The target is RlpA, a probable endolytic peptidoglycan transglycosylase from an Acidobacteriota bacterium, possibly just one domain of it: MVGIGLVLSATIPTVYAAQQVAGHPSVLDTQIGDATLYAARFEGRKTASGLIFEGDKAMAAHRTYPFGTVVRVTYLRNRRSVTVVIVDRGPYGKNRQEGAIIDLSPVAAKRLGMLRVGQARVKLEVLAWGNGKYLN

The starting design is a helical minibinder of 76 residues: MSFFSDALGDDAPEPYKKMIEDIYREYLKSESEEEAKKATIKELKEIKEEAKKHGNFGLYNDLKYYLKKLEKIVLK

The two are predicted to dock like this:
């Protein structure tokens, strides 16, 4: 078995491809739309996932992503990003009709630089699906 | 005491009752009660299809089940 040159047959392209996969998480889904800000009245209320809403945690609402889904949110105007976890459902009604796809906690909105304006055009990138079960 | 929560009774857990009532409350801000009920059903159907597209079949099947009852009450 001197021909165990499998190590010797590894080429630069093979190692490079392995590093590329290992170093870059897959984007599982992408959406573009508007982000809105959670209203202050939601602080301390139970979300649809069972978790208590905390405006100083990177929490978000989405109509259909499973609870526990990890999403990178990018504000298209300034290219800043934040990673949030989907813990709640929404937005609904008029905000939905006007193009809203995600409600962000105040801390997530602050990190994006959208806290003053309260609404921003964003790209969502799913980094990991949640299991969809209640998080409590 | 809310219309949708009463209509669903014990058939739906609180998170779904809250979801549906939140949608209804949003439409009540600008619509009559009767139009808000219809708009709520329409939005639930759209969210059901969004859930299917995003692979959330649990949400899809749950909304499908609740809509069968609610459509009979609101749209007939």
């Amino acid at each position: 078995m001197v021909g165990i040159g499998l190590v010797l047959s590894a080429t630069i392209p093979t190692v490079y491809a392995a590093q590329q996969v290992a170093g870059h998480p897959s984007v599982l889904d992408t959406q573009i739309g508007d982000a809105t800000l959670y209203a202050a009245r939601f602080e301390g209320r139970k979300t649809a996932s069972g978790l208590i809403f905390e405006g100083d945690k990177a929490m978000a609402a989405h109509r259909t992503y499973p609870f526990g889904t990890v999403v990178r949110v990018t504000y298209l105007r300034n290219r800043r990003s934040v990673t949030v976890v989907i813990v709640d459902r929404g937005p609904y009604g008029k905000n939905r009709q006007e193009g809203a796809i995600i409600d962000l906690s105040p801390v997530a909105a602050k990190r994006l630089g959208m806290l003053r304006v309260g609404q921003a055009r964003v790209k969502l990138e799913v980094l990991a699906w949640g299991n969809g079960k209640y998080l409590n | 005491m809310s219309f949708f929560s009463d209509a669903l009774g014990d058939d739906a857990p609180e998170p779904y009752k809250k979801m549906i009532e939140d949608i209804y409350r949003e439409y009540l801000k600008s619509e009559s009660e009767e139009e808000a009920k219809k708009a709520t059903i329409k939005e639930l159907k759209e969210i059901k299809e969004e859930a299917k597209k995003h692979g959330n079949f649990g949400l899809y099947n749950d909304l499908k089940y609740y809509l069968k009852k609610l459509e009979k009450i609101v749209l007939k």

The site lies mostly on target loops, around Arg63 to Tyr65 and Tyr92 to Gly93, with Arg96 and Gln97 on an adjoining helix. From the binder's helix 2, Met19, Asp22 and Ile23 gather on target Tyr92, while Glu26 and Tyr27 lie against Gly93. From helix 3, Glu43 and Glu46 form salt bridges with target Arg96, Glu50 pairs with Arg63, and Ile47 rests on Arg63 and Tyr92. Binder Ala51, His54, Asn56 and Leu59 surround target Thr64. All structures here are computed, and the effect of each change is inferred from those predictions, not measured. Each variant is built on and compared with the template, the best design so far.

Against the target, D22Y+Y27S makes for a worse predicted binder. In helix 2, Tyr22 touches target Tyr92 just as the aspartate does. Ser27, much shorter than tyrosine, gives up the packing on target Gly93 and the hydrogen bond to Gln97. That loss may contribute, though neither change is tested alone. The starting design remains the template.

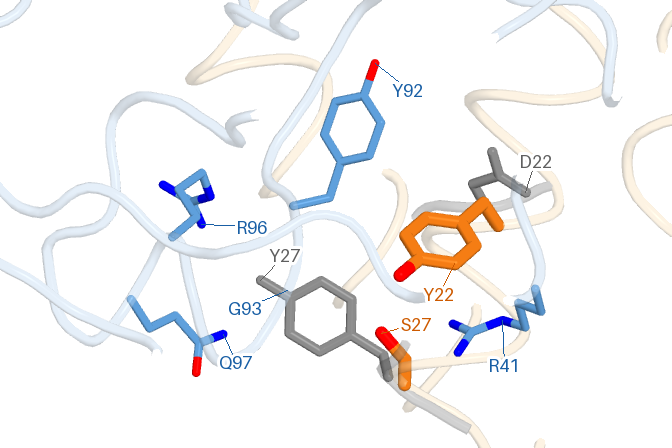
D22Y+Y27S near target Tyr92, Gly93 and Gln97, with old side chains in gray, new ones in orange and target residues in blue. Each close-up shows one of several predicted models, with close polar atoms joined by dashes; the text follows the consensus of the predictions, so the two can differ.

With P15H+I23T+E46Q, the binder is predicted to hold the target more tightly. Pro15 only leans on target Tyr134, whereas the histidine ring hydrogen-bonds to it and packs against Ala48. Thr23 draws back from target Tyr92, and Gln46 trades the salt bridge to Arg96 for a hydrogen bond. Elsewhere, binder Glu26 reaches target Lys94 and His54 reaches Trp129, while Tyr27 loses its hold on Gly93 and Gln97, and Glu43 its bond to the Gly93 backbone. Tyr27's contacts are evidently dispensable in this setting. All three changes enter the template.

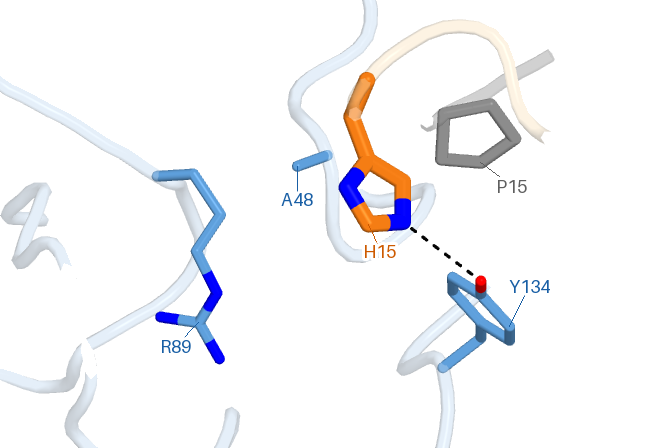
P15H beside target Ala48, Arg89 and Tyr134.

The Y27F+E43A+I47Y variant is expected to bind far worse. Ala43 in helix 3 has neither the reach nor the charge to pair with target Arg96, and it leaves the interface. Tyr47 adds target Arg63 to the existing Tyr92 contact, and position 27 stays marginal. The missing salt bridge is a likely cost, although the bulk of Tyr47 could also matter.

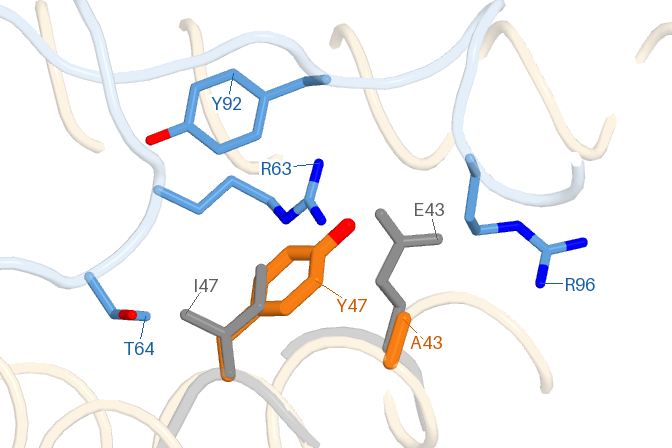
I47Y and E43A with target Arg63, Thr64, Tyr92 and Arg96.

Introduced into the template, H15T+D22Y+I47V produces a large loss in predicted binding. The binder cannot be placed reliably, so only the old contacts offer clues. Threonine is probably too short to copy His15's contacts with target Ala48 and Tyr134, and the other two changes reshape the surface facing Tyr92.

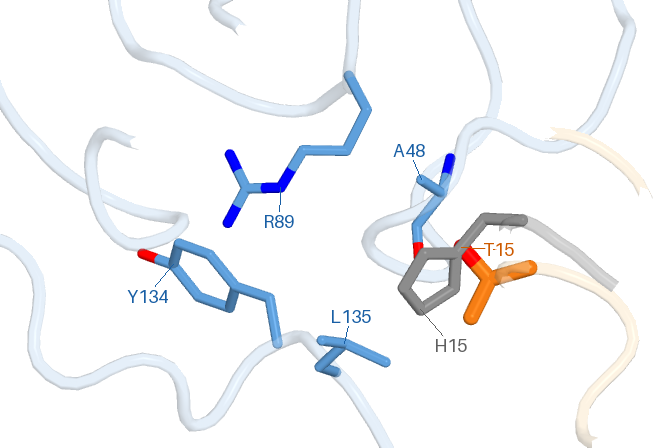
H15T near target Ala48, Arg89, Tyr134 and Leu135.

By prediction, S2G+K45E leaves the binder holding the target much less tightly. Neither position, one in the N-terminal loop and one in helix 3, engages the target before or after, so contacts do not explain the result. The charge reversal at 45 might affect the binder's own helix.

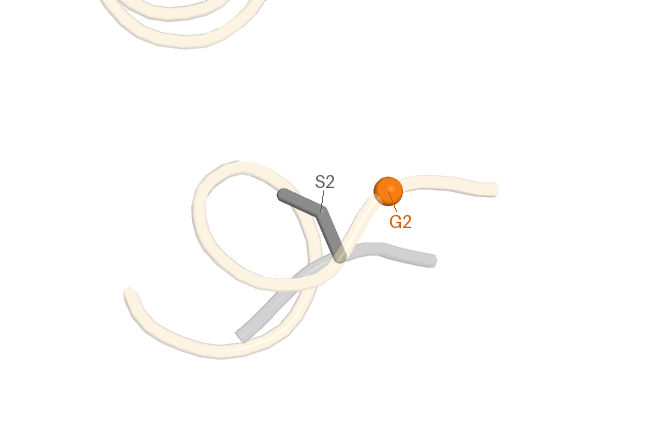
S2G, with no target residue close enough to be drawn.

I20M+E31M+S32G makes for a far better binder in the model. Position 20 in helix 2 and positions 31 and 32 in the following loop have no lasting contact with the target in either form, so the interface again offers no explanation. A flexible methionine and a loop glycine may help helices 2 and 3 settle together, but that is conjecture. The template takes on all three changes.

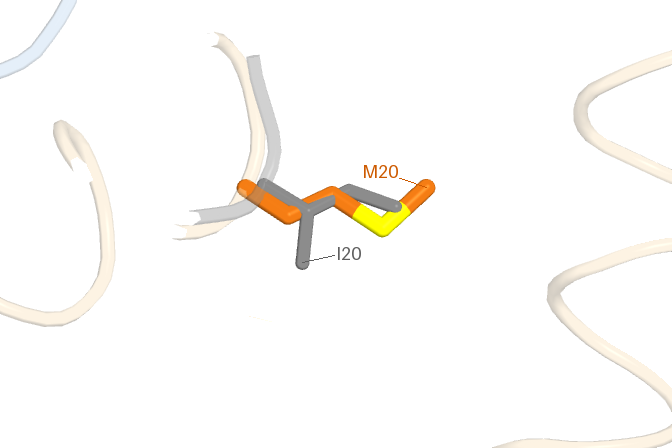
I20M, with no target residue within drawing distance.

Carrying F57Y+L59Q, the binder is computed to bind more tightly. Both changes are in helix 4, and position 57 stays clear of the target. Gln59 keeps the leucine's packing on target Thr64 and adds a hydrogen bond to the Arg63 backbone, a natural use of an amide beside an exposed loop. Binder His15 also regains its bond to target Tyr134, and Asp22 settles back on Tyr92. Gln59 is the more plausible contributor, and both changes are carried forward.

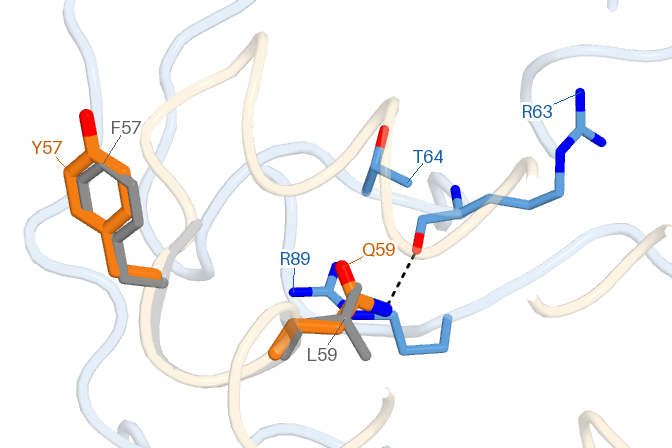
L59Q and F57Y with target Arg63, Thr64 and Arg89.

As for I47T+E50M+H54N, its predicted binding is far worse, with no dependable docking. All three changes fall on the face of helix 3 turned toward target Thr64. In the template, His54 hydrogen-bonds to Thr64 and lies against Tyr65 and Trp129. Asparagine can form hydrogen bonds but has no ring to offer those aromatics, which may be part of the cost.

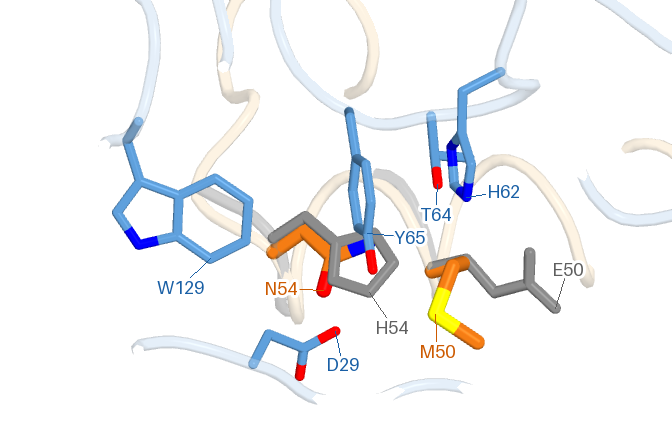
H54N and E50M, overlaid on the template's pose, near target His62, Thr64, Tyr65 and Trp129.

Placed in the template, P13Y+K18Q+E50S brings a steep drop in modelled binding, and the complex becomes uncertain. Binder Pro13 and Lys18 only graze target Tyr134 and Tyr92, respectively, while Glu50 packs on Thr64. Serine may be too short for that contact, and losing the proline may loosen the loop leading into helix 2.

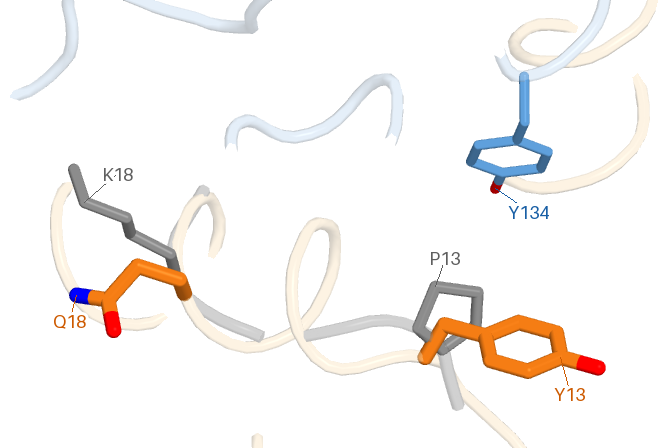
P13Y and K18Q, overlaid on the template's pose, with target Tyr134.

D22N+I47S+H54Y probably leaves the binder attached far more weakly. No reliable arrangement emerges. The changes remove Asp22's charge beside target Tyr92, shrink a hydrophobic side chain at 47 and enlarge the ring at 54. Tyrosine puts its polar group much farther out than histidine does, so it may miss target Thr64.

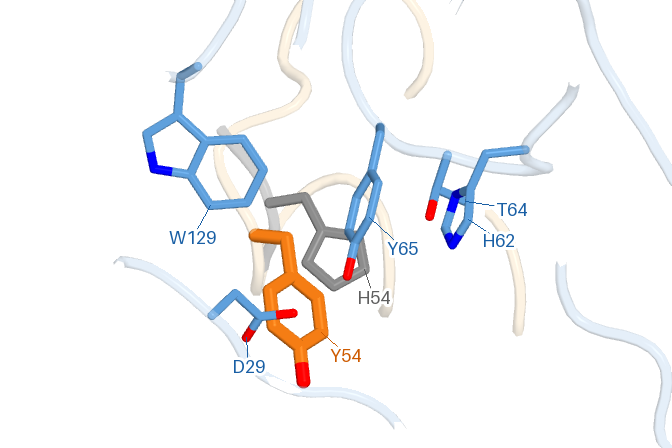
H54Y, overlaid on the template's pose, among target Asp29, His62, Thr64, Tyr65 and Trp129.

Against the target, I47L+H54A makes for a much worse predicted binder. Leu47 packs on target Arg63 and Thr64, which isoleucine merely brushes. Ala54 still touches Thr64 but loses the hydrogen bond and the contacts with Tyr65 and Trp129. Binder Gln46 also lets go of target Arg96 and Glu50 of Thr64, while His15 picks up Arg89. The added packing apparently cannot replace what His54 supplies.

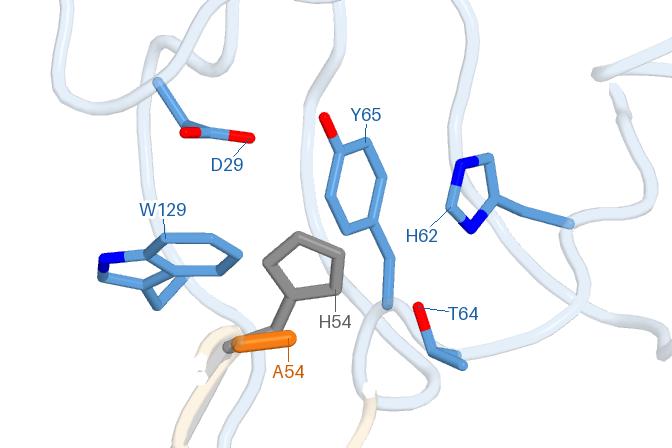
H54A facing target His62, Thr64, Tyr65 and Trp129.

With E26A+Q59L, the binder is expected to bind far more loosely. Ala26 keeps target Gly93 but falls short of Lys94, and Leu59 keeps Thr64 but cannot hydrogen-bond to the Arg63 backbone. The bonds from binder His15 to Tyr134 and Gln46 to Arg96 also disappear. Nonpolar side chains seem to preserve some packing here while weakening the wider polar network.

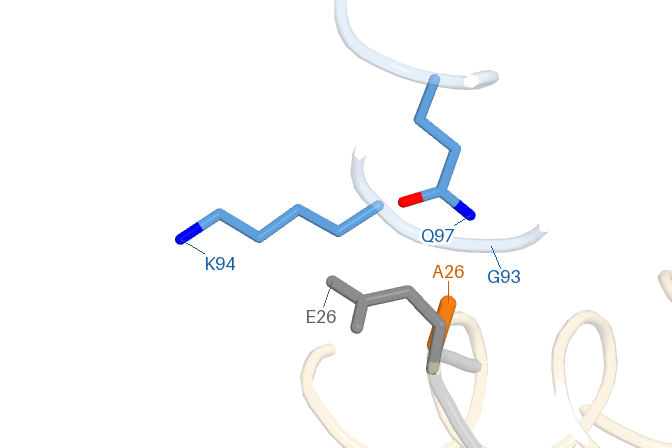
E26A beside target Gly93, Lys94 and Gln97.

The M19W+N56V variant binds far worse in the prediction and finds no settled position. Tryptophan puts a rigid, bulky ring where flexible Met19 meets target Tyr92. Valine removes the amide of loop residue Asn56, which hydrogen-bonds to the target's Thr64 backbone and rests on Pro66. Either could be responsible.

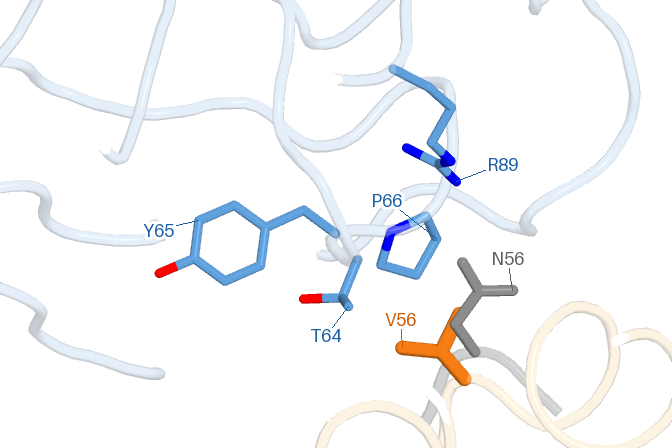
N56V, overlaid on the template's pose, with target Thr64, Tyr65, Pro66 and Arg89.

Added to the template, A51Y+Q59L produces a large computed loss in binding, and the binder's placement is unreliable. Ala51 sits directly against target Thr64, probably with little room for a tyrosine. Leu59 again removes the side chain that bonds to the Arg63 backbone.

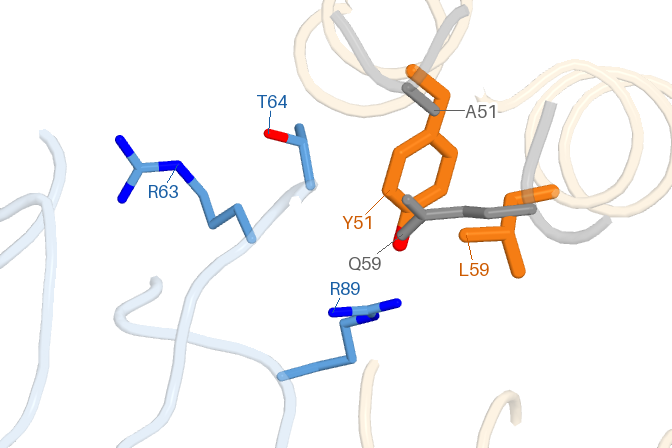
A51Y+Q59L near target Arg63, Thr64 and Arg89.

In the model, M19Q+E43V+A51M leaves the binder holding far less tightly, without a trustworthy pose. Gln19 offers target Tyr92 a more polar partner, Val43 cannot form the salt bridge with Arg96, and Met51 may crowd Thr64. With three parts of the interface altered together, the cause cannot be assigned.

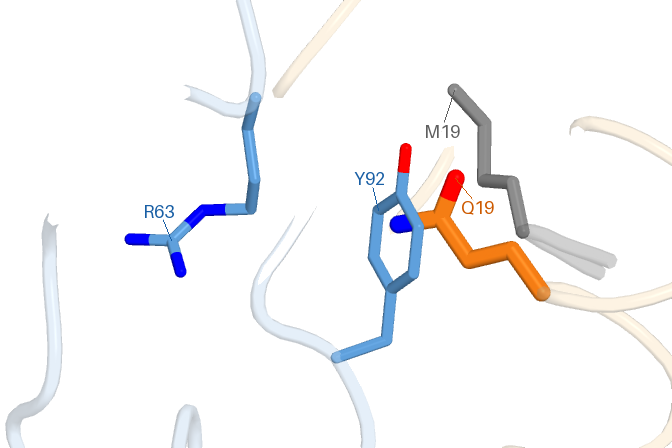
M19Q, overlaid on the template's pose, with target Arg63 and Tyr92.

M19P+Y27R+E43A makes for a far worse predicted binder, with no well-defined complex. Proline is likely to distort helix 2 where Met19 meets target Tyr92. Ala43 removes the acid paired with target Arg96, while Arg27 adds positive charge where the tyrosine only skims Gln97, close to that arginine.

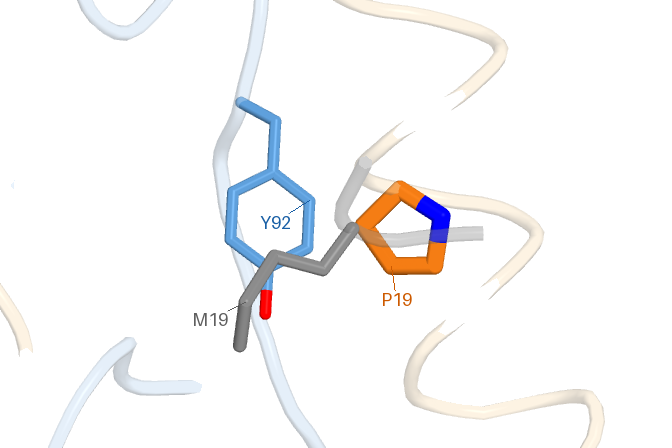
M19P, overlaid on the template's pose, beside target Tyr92.

With E26D+Y27F+Q59L, modelled binding is much looser. Asp26 keeps target Gly93 and Lys94 and adds a hydrogen bond to the Lys94 backbone, and Phe27 packs more closely on Gln97. However, Leu59 loses the bond to the Arg63 backbone, and binder Asp22 slips off Tyr92. Every variant restoring Leu59 so far does much worse, which points toward Gln59 without isolating it.

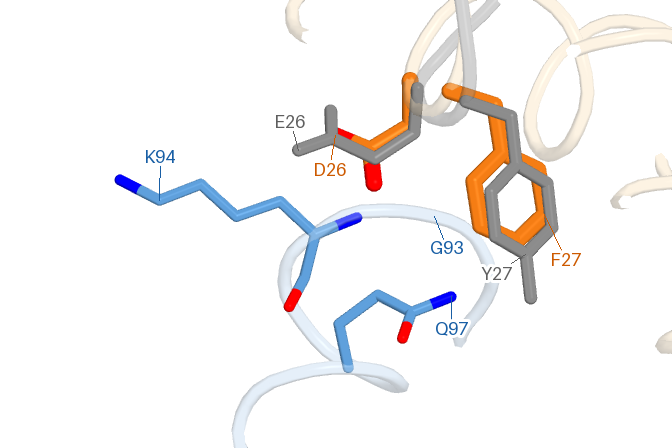
E26D and Y27F with target Gly93, Lys94 and Gln97.

For E43R+E50D, the prediction is far worse binding and no consistent docking. Arg43 sets a positive charge against target Arg96, so repulsion presumably replaces the salt bridge. Asp50 keeps its charge but has less reach toward target Thr64.

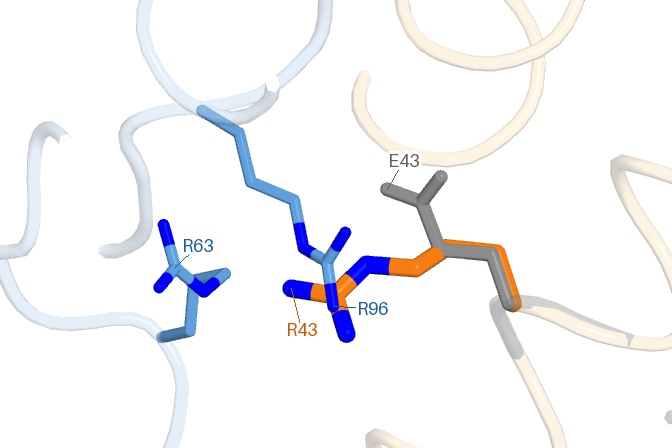
E43R, overlaid on the template's pose, near target Arg63 and Arg96.

Introduced into the template, H15P+D22N+Q59E produces a large expected loss in binding, leaving the pose unresolved. Proline cannot make His15's hydrogen bond to target Tyr134, and Asn22 neutralizes the residue lying on Tyr92. Glutamate has glutamine's shape but lacks its hydrogen-bond donor, which may be what the target's Arg63 backbone needs.

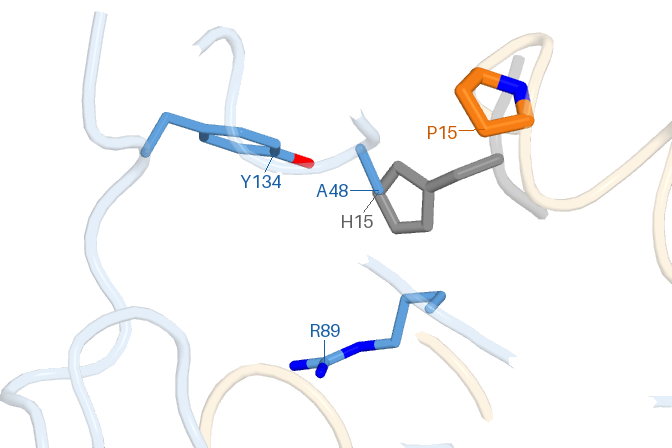
H15P, overlaid on the template's pose, with target Ala48, Arg89 and Tyr134.

The best design overall carries P15H+I20M+I23T+E31M+S32G+E46Q+F57Y+L59Q. It has a confidently modelled interface and is predicted to bind far better than the starting design: MSFFSDALGDDAPEHYKKMMEDTYREYLKSMGEEEAKKATIKELKQIKEEAKKHGNYGQYNDLKYYLKKLEKIVLK

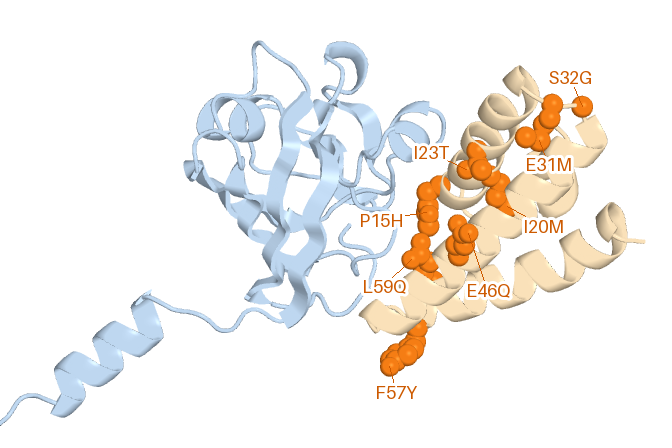
The whole final complex, with the target in pale blue, the binder in pale orange and side chains that differ from the start as orange spheres.

The predictions favor a binder that surrounds target Thr64 with a small side chain at 51, glutamate at 50 and well-placed hydrogen-bonding groups. These are His54, which also meets Tyr65 and Trp129, and the amides of Asn56 and Gln59, which reach the backbone of Thr64 and Arg63. Target Arg96 appears best served by an acid at 43, with Gln46 alongside. Along helix 2, the favored set is His15 for target Tyr134 and Ala48, flexible Met19 and Asp22 for Tyr92, and Glu26 for Gly93 and Lys94. Ile47 is worth keeping despite its light contact, as every variant replacing it fares much worse.

The predictions argue against bulk at 51, an uncharged or positive residue at 43, replacing His54 or Asn56, leucine at 59, and proline or a large ring at 19. Since changes always come in groups, each preference is an inference. Positions away from the target also deserve attention, because changes there shift predicted binding sharply in both directions.